# Reshaping a nanobody's interface with a Streptomyces peptidase M41 domain

The nanobody covers a largely helical surface of a Streptomyces peptidase M41 domain-containing protein, where leucine, valine and alanine side chains lie alongside charged residues, strands and loops.

Target sequence: MTRRLLAEHEAAHAVVAAHYGQTVDSIRVGQQQGETRYSGTATPREHAAISAAGDLFNRELGTVRYEDFGCGDLADIEREHGLHALWRANRDARAVLVGQRQLVLDLADRLMDTPVLQLG

Starting nanobody: ELQLVESGGGLVQAGGSLTVSCAASGRDIILGILGWSRQAPGKERELVAGINPNGGTEYADSVKGRFTISRDNAKNTLYLQMNSLKPEDTAMYYCAAGRSRKGGTFSLSDFTYWGQGTQVTVSG

All structures and binding outcomes here are computed, not measured. Numbering runs sequentially along each chain and follows no antibody scheme. Each mutant is built on the incumbent, the best design so far, and residues belong to the binder unless assigned to the target.

## Mutant 1: L31E+S100M

Leu31 in CDR1 rests on target Ala14, Ala18, Val24, Leu103, Leu107 and Leu119; Ser100 in CDR3 hydrogen-bonds to the target's Ala18 backbone. Computed for this pair: far weaker binding. No reliable pose emerges, probably because glutamate brings a charge into a hydrophobic patch, though methionine may contribute.

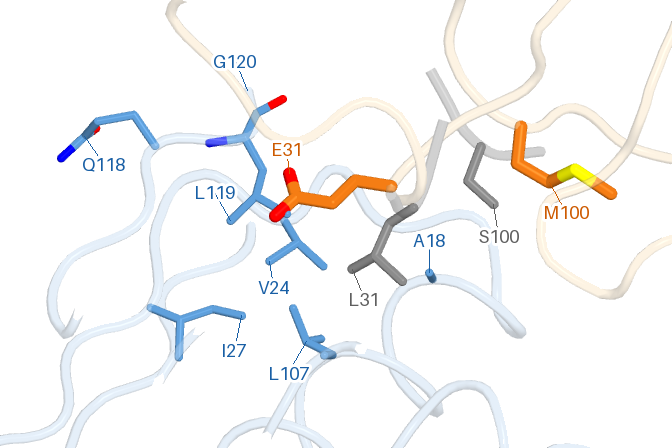
L31E+S100M laid onto the earlier pose near target Ala18, Val24 and Leu107, with old side chains gray, new ones orange and target residues blue. Here and below, any dashes link polar atoms that lie close in one sampled model; the discussion ignores those that don't recur across predictions.

## Mutant 2: D28W+P53F+K102Y

Asp28 in CDR1 forms a salt bridge with target Arg110, Pro53 in CDR2 grazes target Leu103, and Lys102 in CDR3 pairs with target Glu46. One would expect this mutant to bind far more weakly than the incumbent. Its placement is uncertain; trading both salt bridges for bulky rings is a plausible cause.

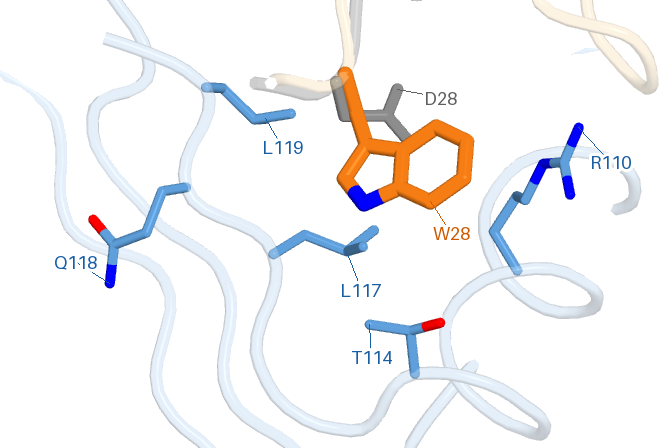
D28W beside target Arg110, Gln118 and Leu119.

## Mutant 3: I30F+L31Q+N54S

Ile30 in CDR1 lies against target Leu103, Asp106 and Leu107, Leu31 occupies the hydrophobic patch, and Asn54 in CDR2 meets target Gln100. Given these swaps, the binder is predicted to bind much worse. It finds no convincing pose, perhaps because polar glutamine and a rigid ring suit the patch poorly.

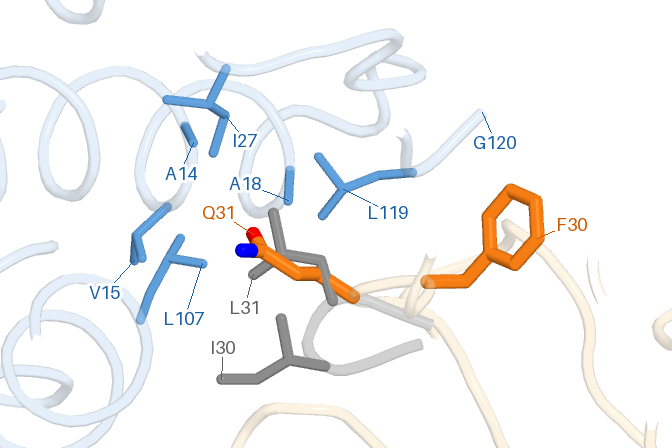
L31Q+I30F laid onto the earlier pose near target Ala14, Ala18 and Leu107.

## Mutant 4: S100L+K102G

Ser100 hydrogen-bonds to target Ala18, while Lys102 contacts target Tyr20 and Glu46. Computed for these swaps: essentially unaltered binding, so the incumbent stays. Leu100 still touches target Ala18, and Gly102 makes no lasting contact. Either the lysine's salt bridge adds little, or leucine offsets its loss.

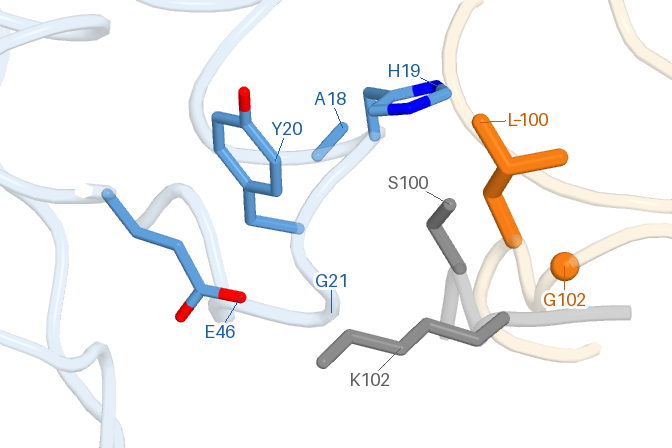
S100L+K102G with target Ala18, Tyr20 and Glu46.

## Mutant 5: R99K+S100A

Arg99 in CDR3 hydrogen-bonds to target Thr23, and Ser100 to target Ala18. One would expect this mutant to bind about as tightly as the incumbent, which stays. Both new side chains touch the same partners without hydrogen bonds, suggesting those bonds are dispensable.

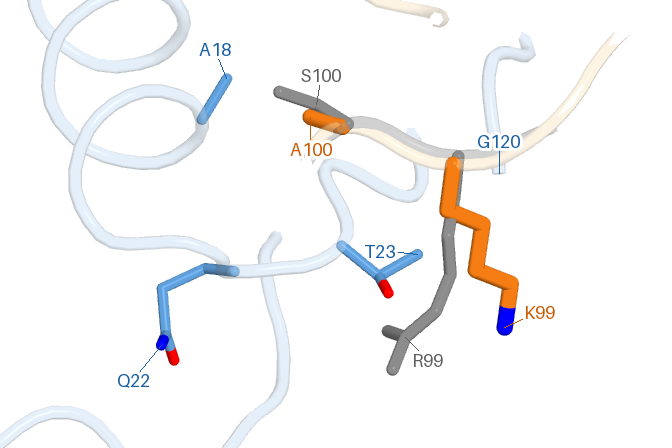
R99K+S100A with target Ala18 and Thr23.

## Mutant 6: R99K+R101P+D110S

Within CDR3, Arg99 bonds to target Thr23, Arg101 brushes target Gly21, and Asp110 has no steady partner. With these swaps, the binder is expected to bind about the same, and none is kept. Lys99 holds the hydrogen bond, while Pro101 and Ser110 make no stable contact, so little appears to be lost.

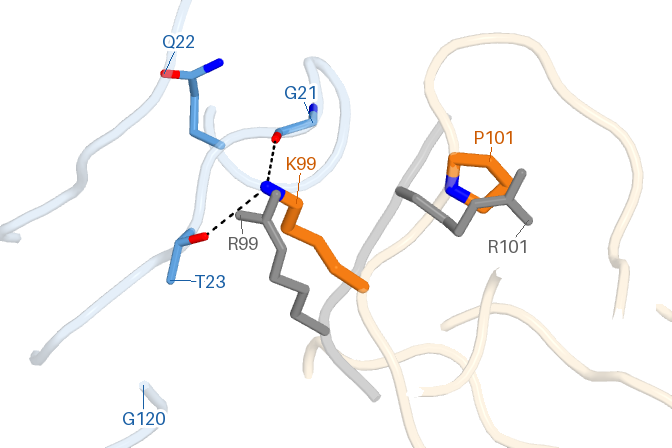
R99K+R101P near target Gly21 and Thr23.

## Mutant 7: L31F+S100T+K102F

Leu31 sits in the hydrophobic patch, Ser100 on target Ala18, and Lys102 against target Tyr20 and Glu46. Computed for this trio: much weaker binding, with no dependable pose. Since positions 100 and 102 tolerate change in mutant 4, suspicion falls on Phe31, which is hydrophobic but possibly too bulky.

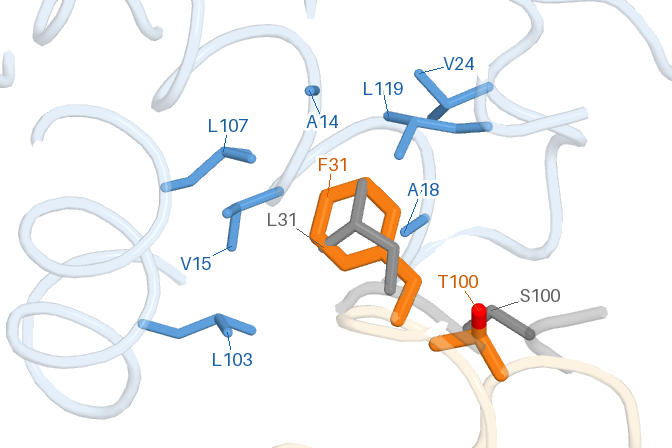
L31F+S100T with target Ala14, Ala18, Val24 and Leu107.

## Mutant 8: D28Y+I30V+N54Y

Asp28 pairs with target Arg110, Ile30 leans on the same target helix, and Asn54 touches target Gln100. One would expect far weaker binding than the incumbent's. The new contacts cannot be assigned; lost charge, a shorter side chain at 30 or crowding by tyrosine could each contribute.

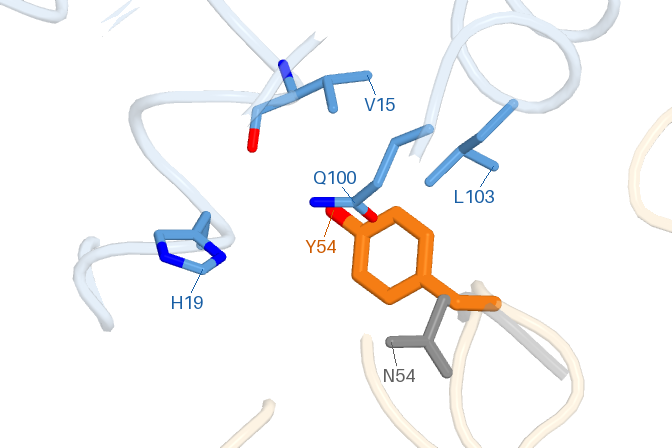
N54Y laid onto the earlier pose near target His19, Gln100 and Leu103.

## Mutant 9: R99K+R101K+K102R

Arg99 bonds to target Thr23, Arg101 skims target Gly21, and Lys102 meets target Tyr20 and Glu46. Given these charge-preserving swaps, the binder is predicted to bind better, and it becomes the incumbent.

Lys99 rests on target Thr23, and Lys101 grazes target Ala18 and Gly21. Arg102 keeps the lysine's contacts and adds a hydrogen bond to the target's Tyr20 backbone. Its guanidinium group can serve several acceptors at once, a likely source of the gain, though the swap is not isolated.

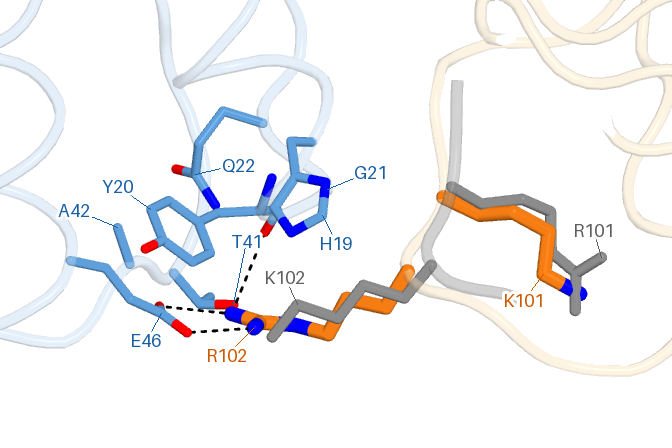
K102R+R101K with target Tyr20, Gly21 and Glu46.

## Mutant 10: D28S+P53S+R102A

Asp28 and Arg102 form salt bridges with target Arg110 and Glu46 respectively, and Pro53 rests on target Leu103. Computed for this set: far weaker binding. Ser28 retains only a backbone hydrogen bond to target Gln118, while Ser53 and Ala102 scarcely reach the surface. Losing both salt bridges and the nearby packing probably loosens the interface.

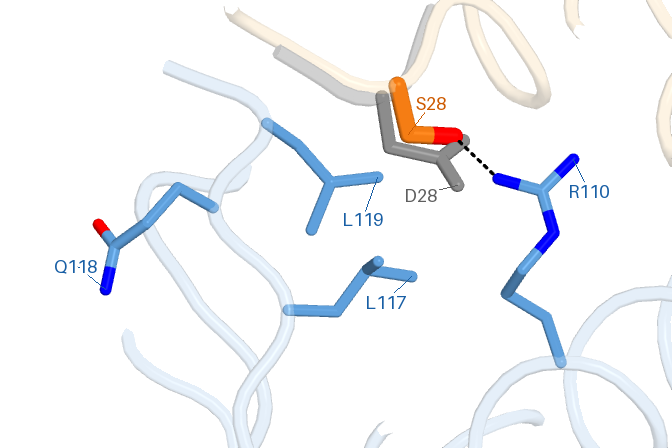
D28S beside target Arg110 and Gln118.

## Mutant 11: S100L+R102G+S109G

Ser100 touches target Ala18, Arg102 holds target Tyr20 and Glu46, and Ser109 in CDR3 has no steady contact. One would expect this mutant to bind more weakly than the incumbent. Leu100 stays on target Ala18, neither glycine engages, and Asn54 and Lys99 lose their packing. Read beside mutant 4, this suggests arginine at 102 contributes more than lysine.

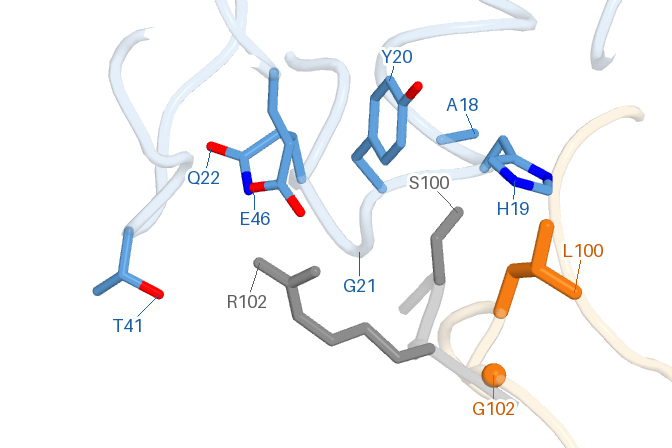
R102G+S100L with target Ala18, Tyr20 and Glu46.

## Mutant 12: N54G+S100A+T112D

Asn54 lies against target Gln100 and Ser100 against target Ala18; Thr112 in CDR3 has no regular partner. With these swaps, the binder is expected to bind better, and all three carry forward.

Gly54 only brushes the target, Ala100 keeps the serine's contact, and Asp112 remains unengaged. Framework Asn73 gains a hydrogen bond to target Asp106, while several contacts disappear, including Asp28's backbone bond to target Gln118. Glycine's flexibility may let the binder resettle, but the contacts give no clear explanation.

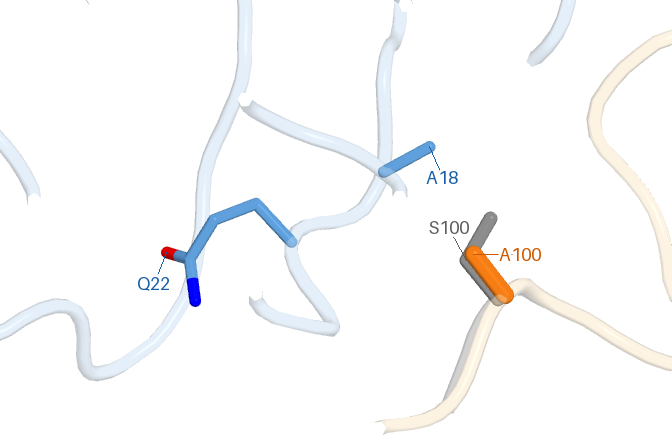
S100A near target Ala18 and Gln22.

## Mutant 13: G32T+G104T

Neither Gly32 in CDR1 nor Gly104 in CDR3 touches the target consistently. Computed for the pair: tighter binding, making this the incumbent. The threonines form no steady contacts either, while Leu31 loses target Ala18 and Asn73 loses target Asp106. Contacts do not explain the gain; replacing flexible glycines might stiffen the loops.

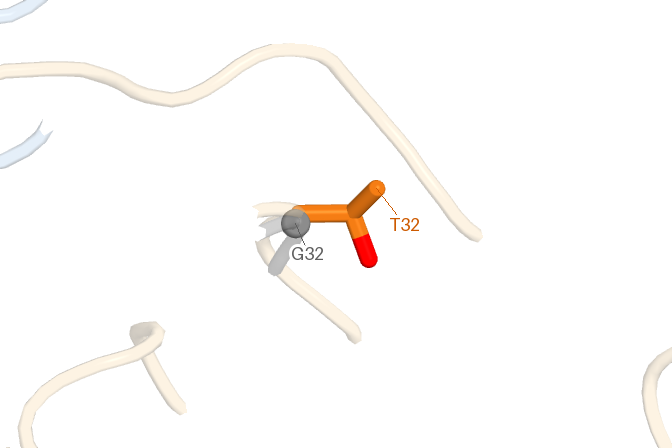
G32T, with no target residue close enough to draw.

## Mutant 14: D28N+I30A+K101R

Asp28 pairs with target Arg110, Ile30 spans target Leu103, Asp106, Leu107 and Arg110, and Lys101 makes only glancing contacts. One would expect this mutant to bind far more weakly. No trustworthy pose results. Neutralizing the aspartate while trimming the isoleucine plausibly undoes CDR1's hold on that helix.

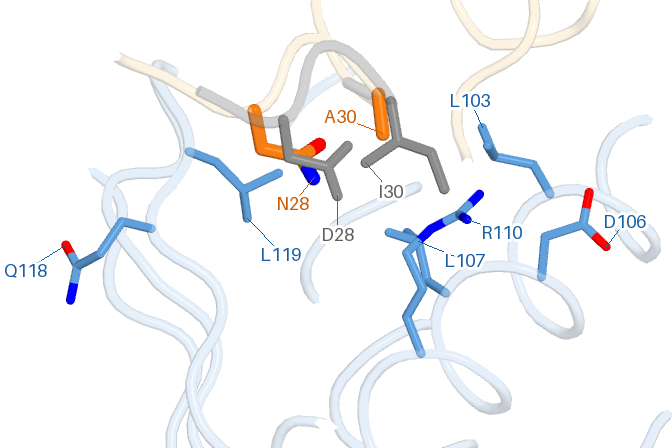
I30A+D28N with target Leu103, Asp106, Leu107 and Arg110.

## Mutant 15: R27Y+I30W

Arg27 in CDR1 skims target Gln118, Leu119 and Gly120, and Ile30 covers the target helix from Leu103 to Arg110. Given both swaps, the binder is predicted to bind much worse. Tyr27 settles on target Leu119, but Trp30 misses target Leu103, and target Arg110 loses Asp28's packing and Asn73's backbone hydrogen bond. The large indole may displace its neighbors.

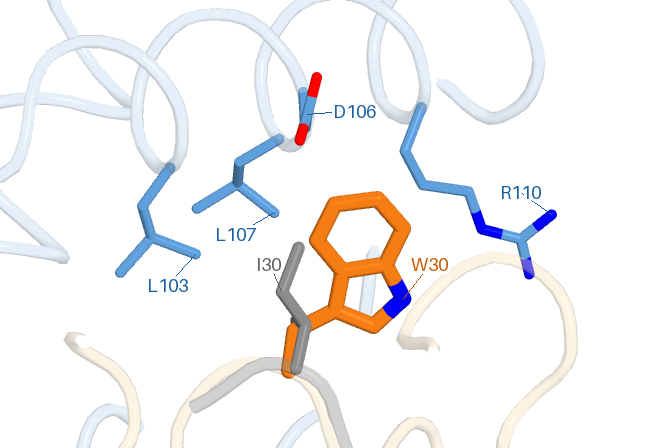
I30W with target Leu103, Asp106, Leu107 and Arg110.

## Mutant 16: D28N+P53A+G54Y

Asp28 pairs with target Arg110, while Pro53 and Gly54 lightly touch target Leu103. Computed for these swaps: far weaker binding, without a credible pose. The missing charge or the tyrosine's bulk could be responsible, as in mutant 8.

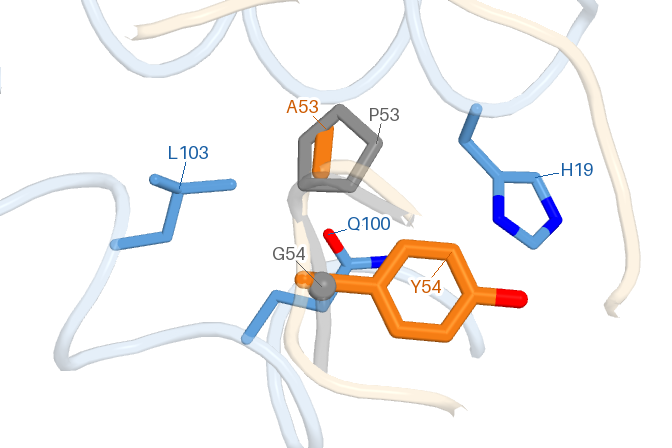
G54Y+P53A laid onto the earlier pose near target His19, Gln100 and Leu103.

## What this target wants

The best design is mutant 13, carrying G32T+N54G+R99K+S100A+R101K+K102R+G104T+T112D. It has a confidently modelled interface and is predicted to bind far better than the start.

Final sequence: ELQLVESGGGLVQAGGSLTVSCAASGRDIILTILGWSRQAPGKERELVAGINPGGGTEYADSVKGRFTISRDNAKNTLYLQMNSLKPEDTAMYYCAAGKAKRGTTFSLSDFDYWGQGTQVTVSG

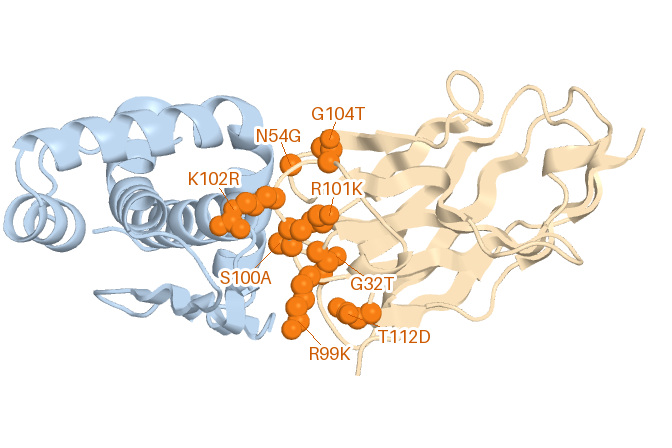
The final complex, with the target pale blue, the binder pale orange and side chains that differ from the start as orange spheres.

The predictions favor a CDR1 with aspartate at 28 facing target Arg110, isoleucine at 30 along the same helix, and leucine at 31 against target Ala14, Val24, Leu107 and Leu119. The backbone of framework Asn73 also holds target Arg110. In CDR3, they favor arginine at 102, reaching both target Glu46 and the target's Tyr20 backbone. Positions 99 to 101 are more forgiving, with alanine sufficient at 100. Glycine at 54 and threonines at 32 and 104 accompany predicted gains despite little direct contact.

Because the swaps come in groups, these preferences are inferred. The clearest things to avoid are removing the charge at 28, resizing the side chain at 30, and placing polar or aromatic residues at 31: every mutant altering one of these positions is predicted to bind far worse.